Researcher: A loop methionine sits at the heart of this site on a bacterial ester cyclase, with nanobody side chains gathered around it.

The target is: MTPEQAKELIRHIMEDGFNQQDISVVEASFTEDYVRHGYGGPSANSLAEHIKSLKNYHSALTEARFEIQQMVSDGESVAVRYILRGVHTGTFMGVEPSGNEIERHAVAIFTIRNNKVVEGHIVSDSGGLLEQLQNK

The starting nanobody is: EVQLVESGGGLVQPGGSLTLSCAASGFTFSKYDMAWYRQAPGKKRELVAYISEGGDPDYMKSVKGRFTISRDNAKNSVYLQMNSLRAEDTAVYYCAALDGFFYPKYWGQGTLVTVSS

Predicted structure:
């Protein structure tokens, strides 16, 4: 892929697959043995686990969305800086809904092989998530 | 059979320190995020500290700077170092394993920490 094509794939995944909850986009765009390495957030060891975690975000956070801030790519990897936003309206990490707005800054590096994402490393800002969930 | 067994609770004076330990068995410990919760009588359960599988911690505001969560995947254990203890830290402390969906899937039975003169 060109760097522009790789960025467009990741934008499609995040906007249509996650933000618009089109699971078919996620199923078409990731390998079945996809591995997500979470740092300050959840890990996943398969596409099935990855999909379950995306659904859990939406069940716990009303209007959950990844807001893309910046992307860079060499065509085989894409680094994306984004903000996860939503409202804490369902049980999340064993914490009852607070009604608080959640804001988590993150950087992900995705590896693309044969036009599919095979691996991801996601570093999430760990600062204050427990406070955001439990304050008020 | 999955087990999470907390230890290290007890009676301690204000300003004192305790180390809680949680030994895990029956599941692949290194794949789970781990957390410490606490519950005082008549209070809601609180998420005190969290540590990802990769070792990245987070804390509730009132314990930040005083408590340190750590994990040892070789020993299937998670720890909570509690310093500068206060009366409001008195609670039953629970270890939990969170699966990849931020869900507390396994719980320990708890260990009591009492901070009193």
């Amino acid at each position: 892929m060109t760097p522009e094509q790789a960025k467009e794939l990741i934008r499609h995944i995040m906007e249509d697959g996650f933000n618009q909850q089109d699971i078919s986009v996620v199923e078409a765009s990731f390998t079945e043995d996809y591995v997500r390495h979470g740092y300050g957030g959840p890990s996943a060891n398969s596409l099935a686990e990855h999909i379950k975690s995306l659904k859990n975000y939406h069940s716990a956070l009303t209007e959950a969305r990844f807001e893309i801030q910046q992307m860079v790519s060499d065509g085989e990897s894409v680094a994306v800086r984004y903000i996860l936003r939503g409202v804490h309206t369902g049980t999340f990490m064993g914490v009852e809904p607070s009604g608080n707005e959640i804001e988590r800054h993150a950087v992900a590096i995705f590896t693309i092989r044969n036009n599919k994402v095979v691996e991801g490393h996601i570093v999430s800002d760990s600062g204050g998530l427990l406070e955001q969930l439990q304050n008020k | 059979e999955v087990q999470l067994v907390e230890s290290g609770g007890g009676l301690v004076q204000p300003g004192g320190s305790l180390t809680l330990s949680c030994a895990a068995s029956g599941f692949t410990f290194s794949k789970y995020d781990m957390a410490w919760y606490r519950q005082a009588p008549g209070k809601k359960r609180e998420l005190v500290a969290y540590i990802s599988e990769g070792g990245d911690p987070d804390y509730m505001k009132s314990v930040k700077g005083r408590f340190t969560i750590s994990r040892d995947n070789a020993k299937n254990s998670v720890y909570l170092q509690m310093n500068s203890l206060r009366a409001e830290d008195t609670a039953v402390y629970y270890c939990a394993a969170l699966d990849g969906f931020f869900y507390p899937k396994y719980w320990g039975q708890g260990t009591l920490v009492t901070v009193s003169s």

How do they meet?

Modeller: Every structure and outcome here comes from prediction, not from binding measurements. Numbering runs sequentially along each chain, without an antibody scheme. That methionine, target Met93, touches binder Leu47 in the framework, Tyr50 in CDR2, and Phe102 and Pro104 in CDR3. Binder Asp58 hydrogen-bonds to the backbone of target Leu129 and Leu130, while binder Phe101 lies along the target helix spanning Glu49 to Asn56. Each nanobody mutant is compared with its parent, the best design so far.

Researcher: What does p.Asp58Tyr do in CDR2?

Modeller: Predicted binding is about unchanged, so the parent stays. Tyrosine gives up aspartate's hydrogen bonds and rests against target Gly127. The pose shifts, and new contacts from binder Met60 and Lys61 to target Gln134 may offset the loss.

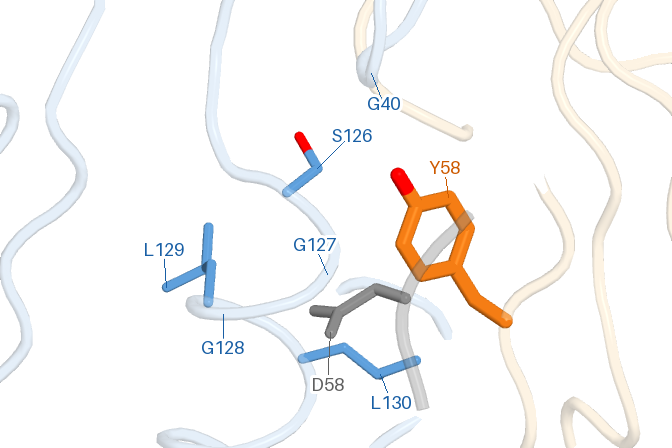
The p.Asp58Tyr site, with the old side chain gray, the new one orange, and target residues including Gly127, Leu129 and Leu130 blue. The close-ups each come from a single predicted structure, whose polar contacts are dashed; some don't hold up in repeat predictions, and the text doesn't count them.

Researcher: And p.Phe101Tyr in CDR3?

Modeller: This mutant is predicted to bind more tightly and becomes the parent. It keeps the packing against target Lys52 and Ser53 and the hydrogen bond from its backbone to target Asn56. The added hydroxyl has no evident partner, so the contacts leave the gain unexplained.

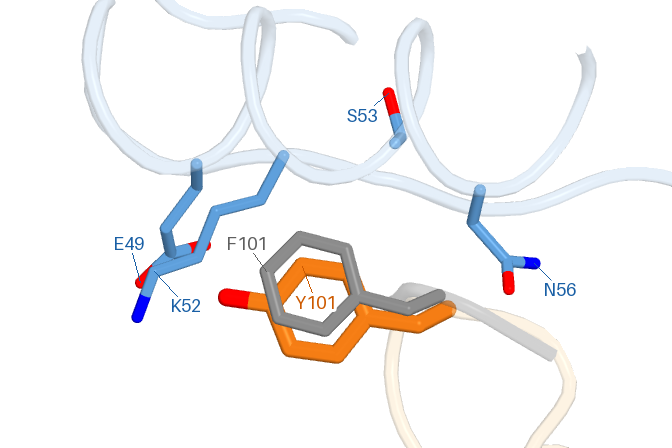
Mutation p.Phe101Tyr beside target Glu49, Lys52, Ser53 and Asn56.

Researcher: What about p.Phe102Asp with p.Pro104Gln, in the same loop?

Modeller: Predicted binding is greatly reduced. The parent's Phe102 nestles among target Gly41, Pro42, Tyr57, Phe92 and Met93, and its Pro104 meets target Gly94. The mutant cannot be placed reliably. A charge in that largely nonpolar pocket is plausibly costly, but the two mutations' effects cannot be separated.

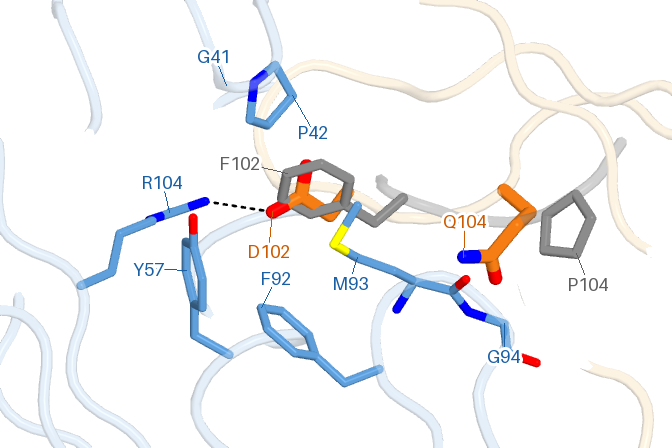
Mutations p.Phe102Asp and p.Pro104Gln with target Pro42, Tyr57, Phe92, Met93 and Gly94.

Researcher: How does p.Glu53Asp in CDR2 fare?

Modeller: It leaves predicted binding essentially unchanged and is not kept. The shorter acid loses a hydrogen bond to target Ser43 and finds no lasting replacement, suggesting that bond contributes little.

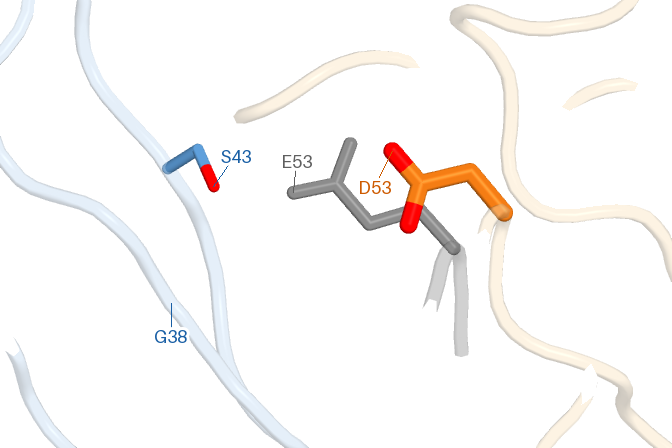
Mutation p.Glu53Asp near target Gly38 and Ser43.

Researcher: And p.Tyr59Trp, also in CDR2?

Modeller: Weaker binding is predicted. Tyrosine only grazes target Leu130 and Glu131, and the mutant's pose is uncertain. The larger ring may fit poorly, though the contacts do not establish that.

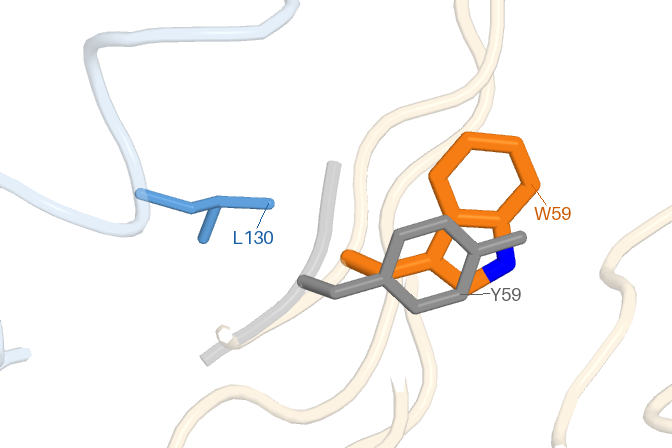
Mutation p.Tyr59Trp beside target Leu130.

Researcher: What happens with p.Asp58Ser?

Modeller: Predicted binding is reduced. In this parent, aspartate hydrogen-bonds to the backbone of target Gly128, Leu129 and Leu130, at the start of a helix, where exposed amides generally welcome a carboxylate. Serine merely brushes the area, and binder Tyr37 also loses its bond to target Met93.

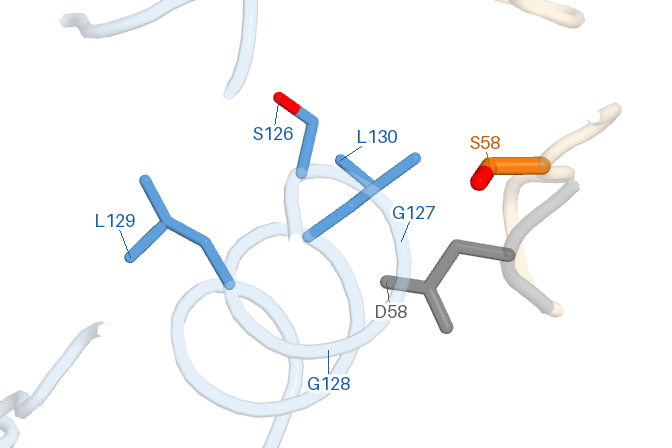
Mutation p.Asp58Ser against target Ser126 through Leu130.

Researcher: What of p.Ser52His in CDR2?

Modeller: It is predicted to bind more weakly. Serine hardly reaches target Gly40, whereas histidine hydrogen-bonds to the backbone of target Gly38. However, binder Leu98 loses contact with target Met93, so the new bond may come at a cost in packing.

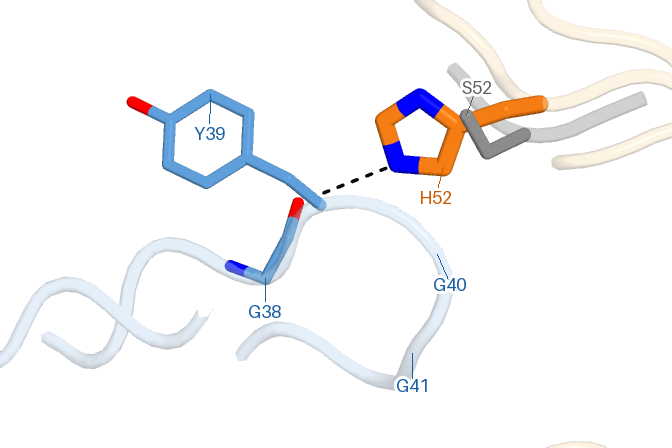
Mutation p.Ser52His alongside target Gly38 through Gly41.

Researcher: And p.Tyr50Phe?

Modeller: Predicted binding stays about level, and the parent is retained. Either ring lies against target Met93 and Leu130, so the hydroxyl appears dispensable. Binder Leu98 loses its contact here too, so that loss alone is unlikely to explain the histidine result.

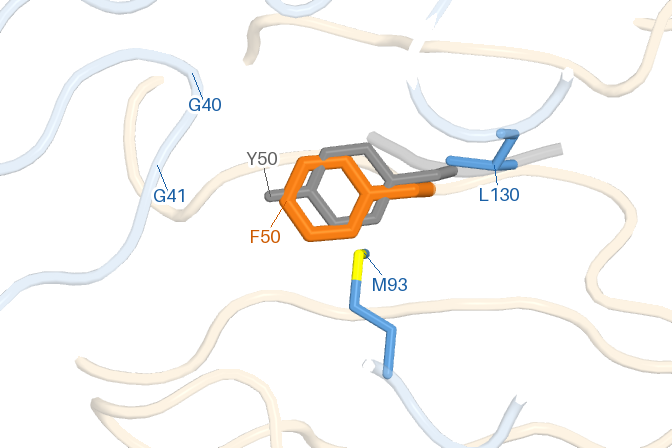
Mutation p.Tyr50Phe with target Met93 and Leu130.

Researcher: Suppose p.Tyr50Phe is paired with p.Tyr59Asn?

Modeller: Then predicted binding falls sharply, and no dependable pose emerges. Since p.Tyr50Phe alone is neutral, asparagine is implicated, by itself or in combination. Binder Tyr59 has so little target contact that its ring may instead support the nanobody's own structure.

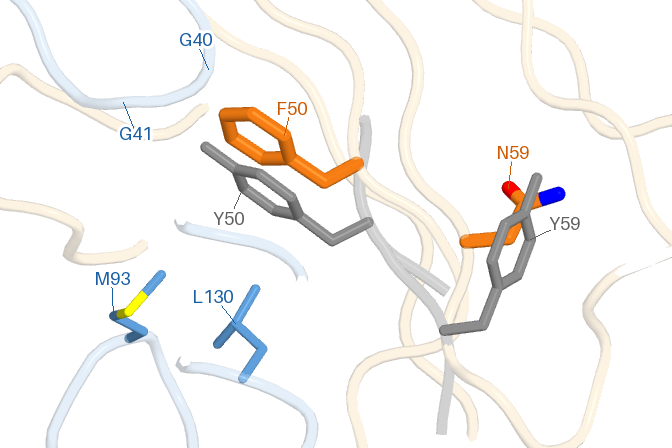
Mutations p.Tyr50Phe and p.Tyr59Asn near target Gly40, Gly41, Met93 and Leu130.

Researcher: How about p.Tyr50Met with p.Pro104Leu?

Modeller: The pair reduces predicted binding. Methionine still meets target Met93 and Leu130, and leucine still meets target Gly94, but binder Leu47 parts from target Met93. Losing either the flat aromatic ring or proline's rigidity could be responsible.

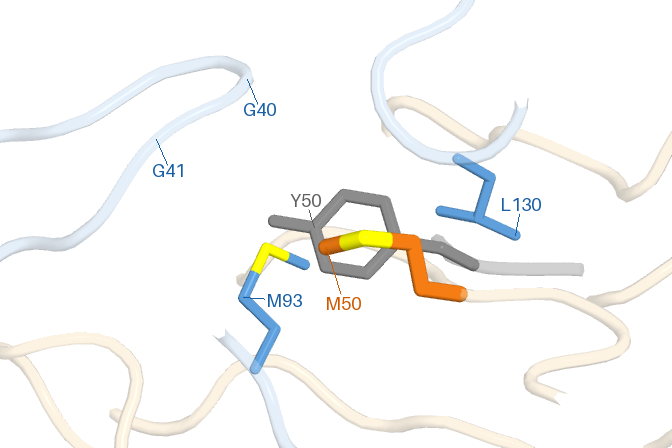
Mutation p.Tyr50Met beside target Met93 and Leu130.

Researcher: What does p.Asp58His give?

Modeller: A mutant predicted to bind more weakly. Histidine trades the hydrogen bonds to the target backbone for contact with target Gly127, and the pose moves. Tyrosine makes a similar trade in the starting design without penalty, so the missing bonds are probably only part of the explanation.

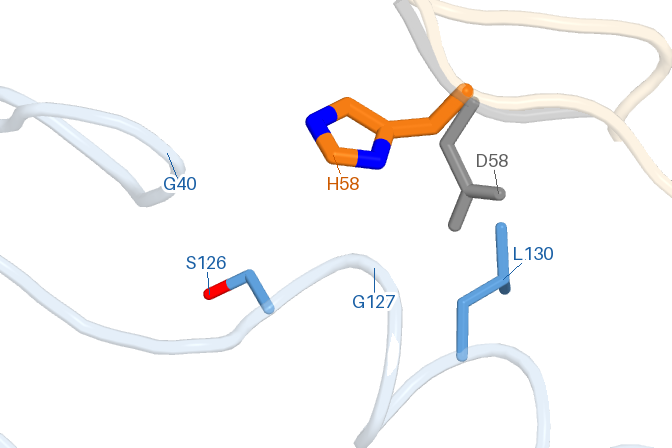
Mutation p.Asp58His near target Ser126, Gly127 and Leu130, with the old binder laid onto the new pose.

Researcher: And p.Tyr59Arg?

Modeller: Predicted binding is much reduced, with no trustworthy placement. Tyrosine's glancing contacts with target Leu130 and Glu131 hardly account for that, though a flexible, charged chain could be a poor structural substitute for its ring.

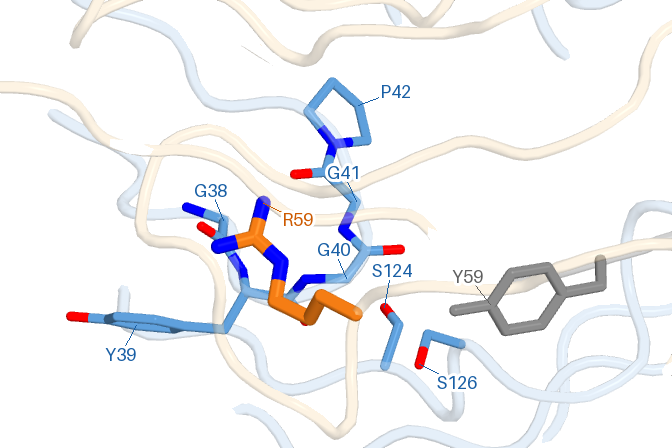
Mutation p.Tyr59Arg laid onto the parent's pose, with target Gly38 through Pro42, Ser124 and Ser126.

Researcher: What about p.Asp58Lys plus p.Pro104Asn?

Modeller: Far weaker binding is predicted, and the pose is unresolved. Lysine reverses the charge facing the target's helix start, while asparagine replaces the rigid ring beside target Gly94. Either or both could matter.

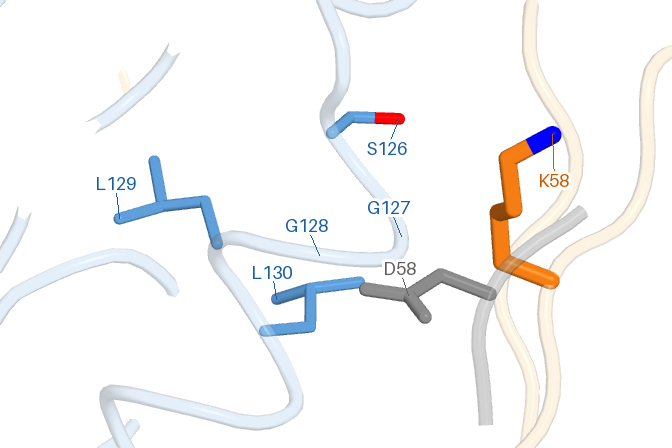
Mutation p.Asp58Lys with target Ser126 through Leu130.

Researcher: How does p.Tyr59Phe fare with p.Gly100Arg in CDR3?

Modeller: Predicted binding is greatly improved, and both mutations join Tyr101 in the parent. Phenylalanine skims target Leu130 and Glu131 just as tyrosine does. Where glycine makes only faint contact, arginine forms a salt bridge with target Glu49 and a backbone-to-backbone hydrogen bond with target Ser43. Binder Tyr103 also gains contacts with target Thr91 and Phe92, although binder Lys44 loses its salt bridge to target Glu96. The contacts point toward arginine, but neither mutation is assessed alone.

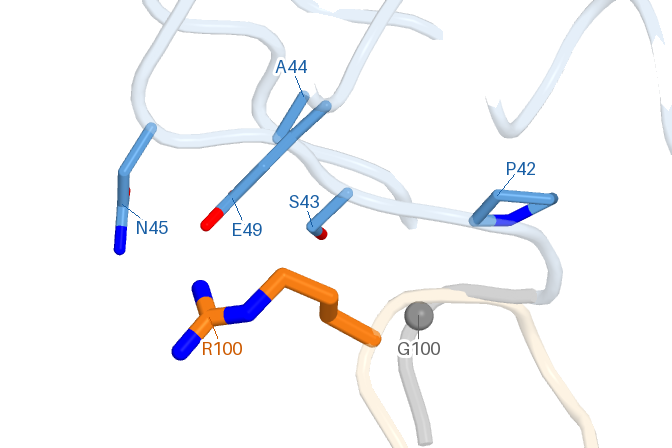
Mutation p.Gly100Arg among target Pro42, Ser43, Asn45 and Glu49.

Researcher: And p.Tyr50Thr?

Modeller: That mutant is predicted to bind far more weakly. The parent's ring leans on target Leu130, while the mutant has no reliable pose. Threonine may be too short for a space that phenylalanine fills and methionine can still reach across.

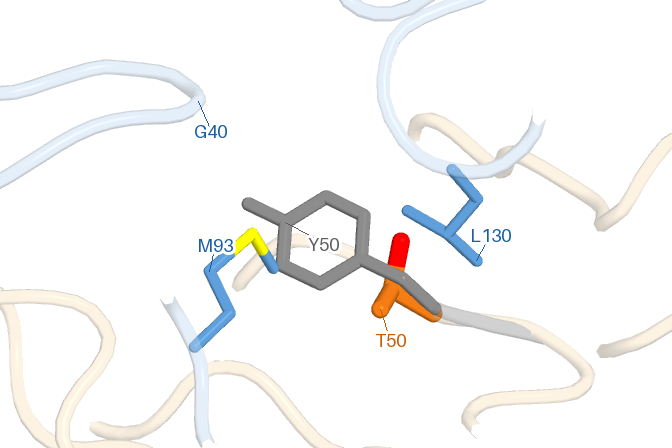
Mutation p.Tyr50Thr laid onto the parent's pose, with target Gly40, Met93 and Leu130.

Researcher: What does p.Tyr103Glu do in CDR3?

Modeller: It improves predicted binding and is carried forward. Tyrosine touches target Asn56, Thr91, Phe92 and Met93, bonding to the Thr91 backbone. Glutamate keeps the target Phe92 contact and bonds instead to the backbone of target Met93 and Gly94. A carboxylate accepting hydrogen bonds from this loop may be worth more than the ring's broader packing.

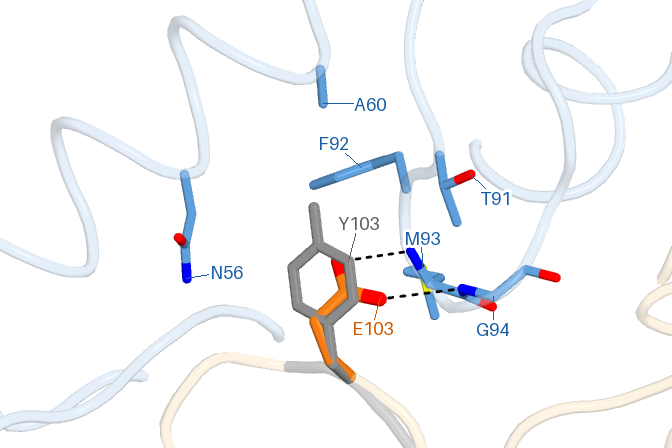
Mutation p.Tyr103Glu beside target Asn56 and Thr91 through Gly94.

Researcher: And p.Tyr101Thr?

Modeller: Predicted binding is reduced, so tyrosine stays. Its ring spans target Glu49, Lys52 and Ser53, whereas threonine reaches only Lys52. Binder Glu103 also loses its contacts with target Phe92 and Gly94, suggesting that the ring helps position CDR3.

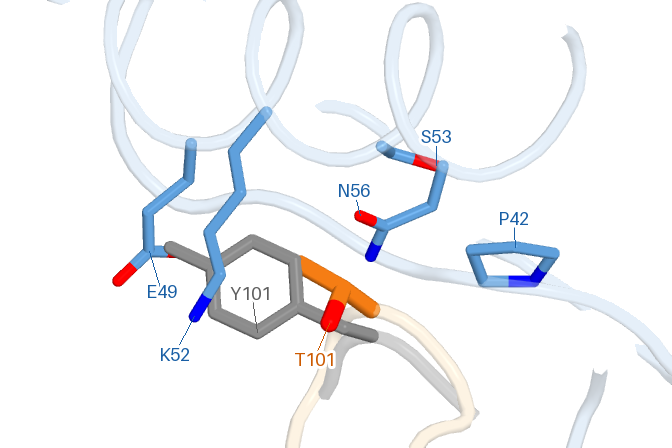
Mutation p.Tyr101Thr against target Glu49, Lys52, Ser53 and Asn56.

Researcher: Which design comes out best overall?

Modeller: The one carrying p.Tyr59Phe, p.Gly100Arg, p.Phe101Tyr and p.Tyr103Glu. It is predicted to bind far more tightly than the starting nanobody, with a confidently modelled interface.

Its sequence is: EVQLVESGGGLVQPGGSLTLSCAASGFTFSKYDMAWYRQAPGKKRELVAYISEGGDPDFMKSVKGRFTISRDNAKNSVYLQMNSLRAEDTAVYYCAALDRYFEPKYWGQGTLVTVSS

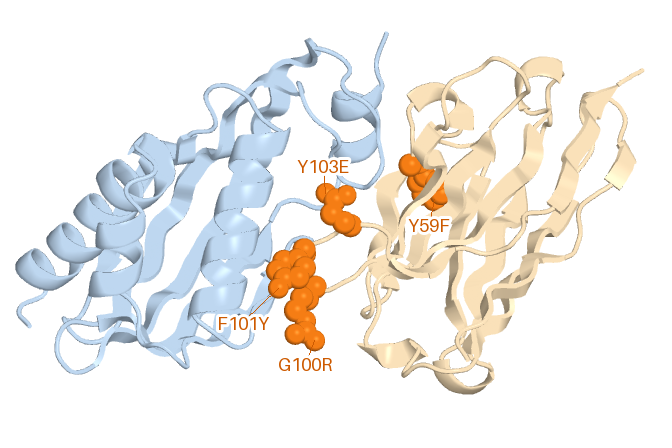
The whole final complex, with the target pale blue, the binder pale orange and side chains that differ from the start as orange spheres.

Researcher: So what does this target want from a binder?

Modeller: The predictions favor nonpolar packing around target Met93 and Leu130, combined with hydrogen bonds to exposed target backbone. Binder Leu47, an aromatic residue at 50, Phe102 and Pro104 supply the packing. Binder Tyr37, Arg45 and Glu103 bond to the methionine's loop, and binder Asp58 to the helix start near target Leu129. Along the helix bearing target Glu49, they favor tyrosine at binder position 101 and arginine at 100, the latter supported only together with Phe59.

On the binder, they disfavor threonine at 50 or 101, histidine at 52, and serine or histidine at 58, although tyrosine is tolerated there. The paired mutations that replace Phe102 or Pro104 all lower predicted binding. Position 59 appears to need tyrosine or phenylalanine rather than tryptophan, asparagine or arginine, even though it scarcely meets the target.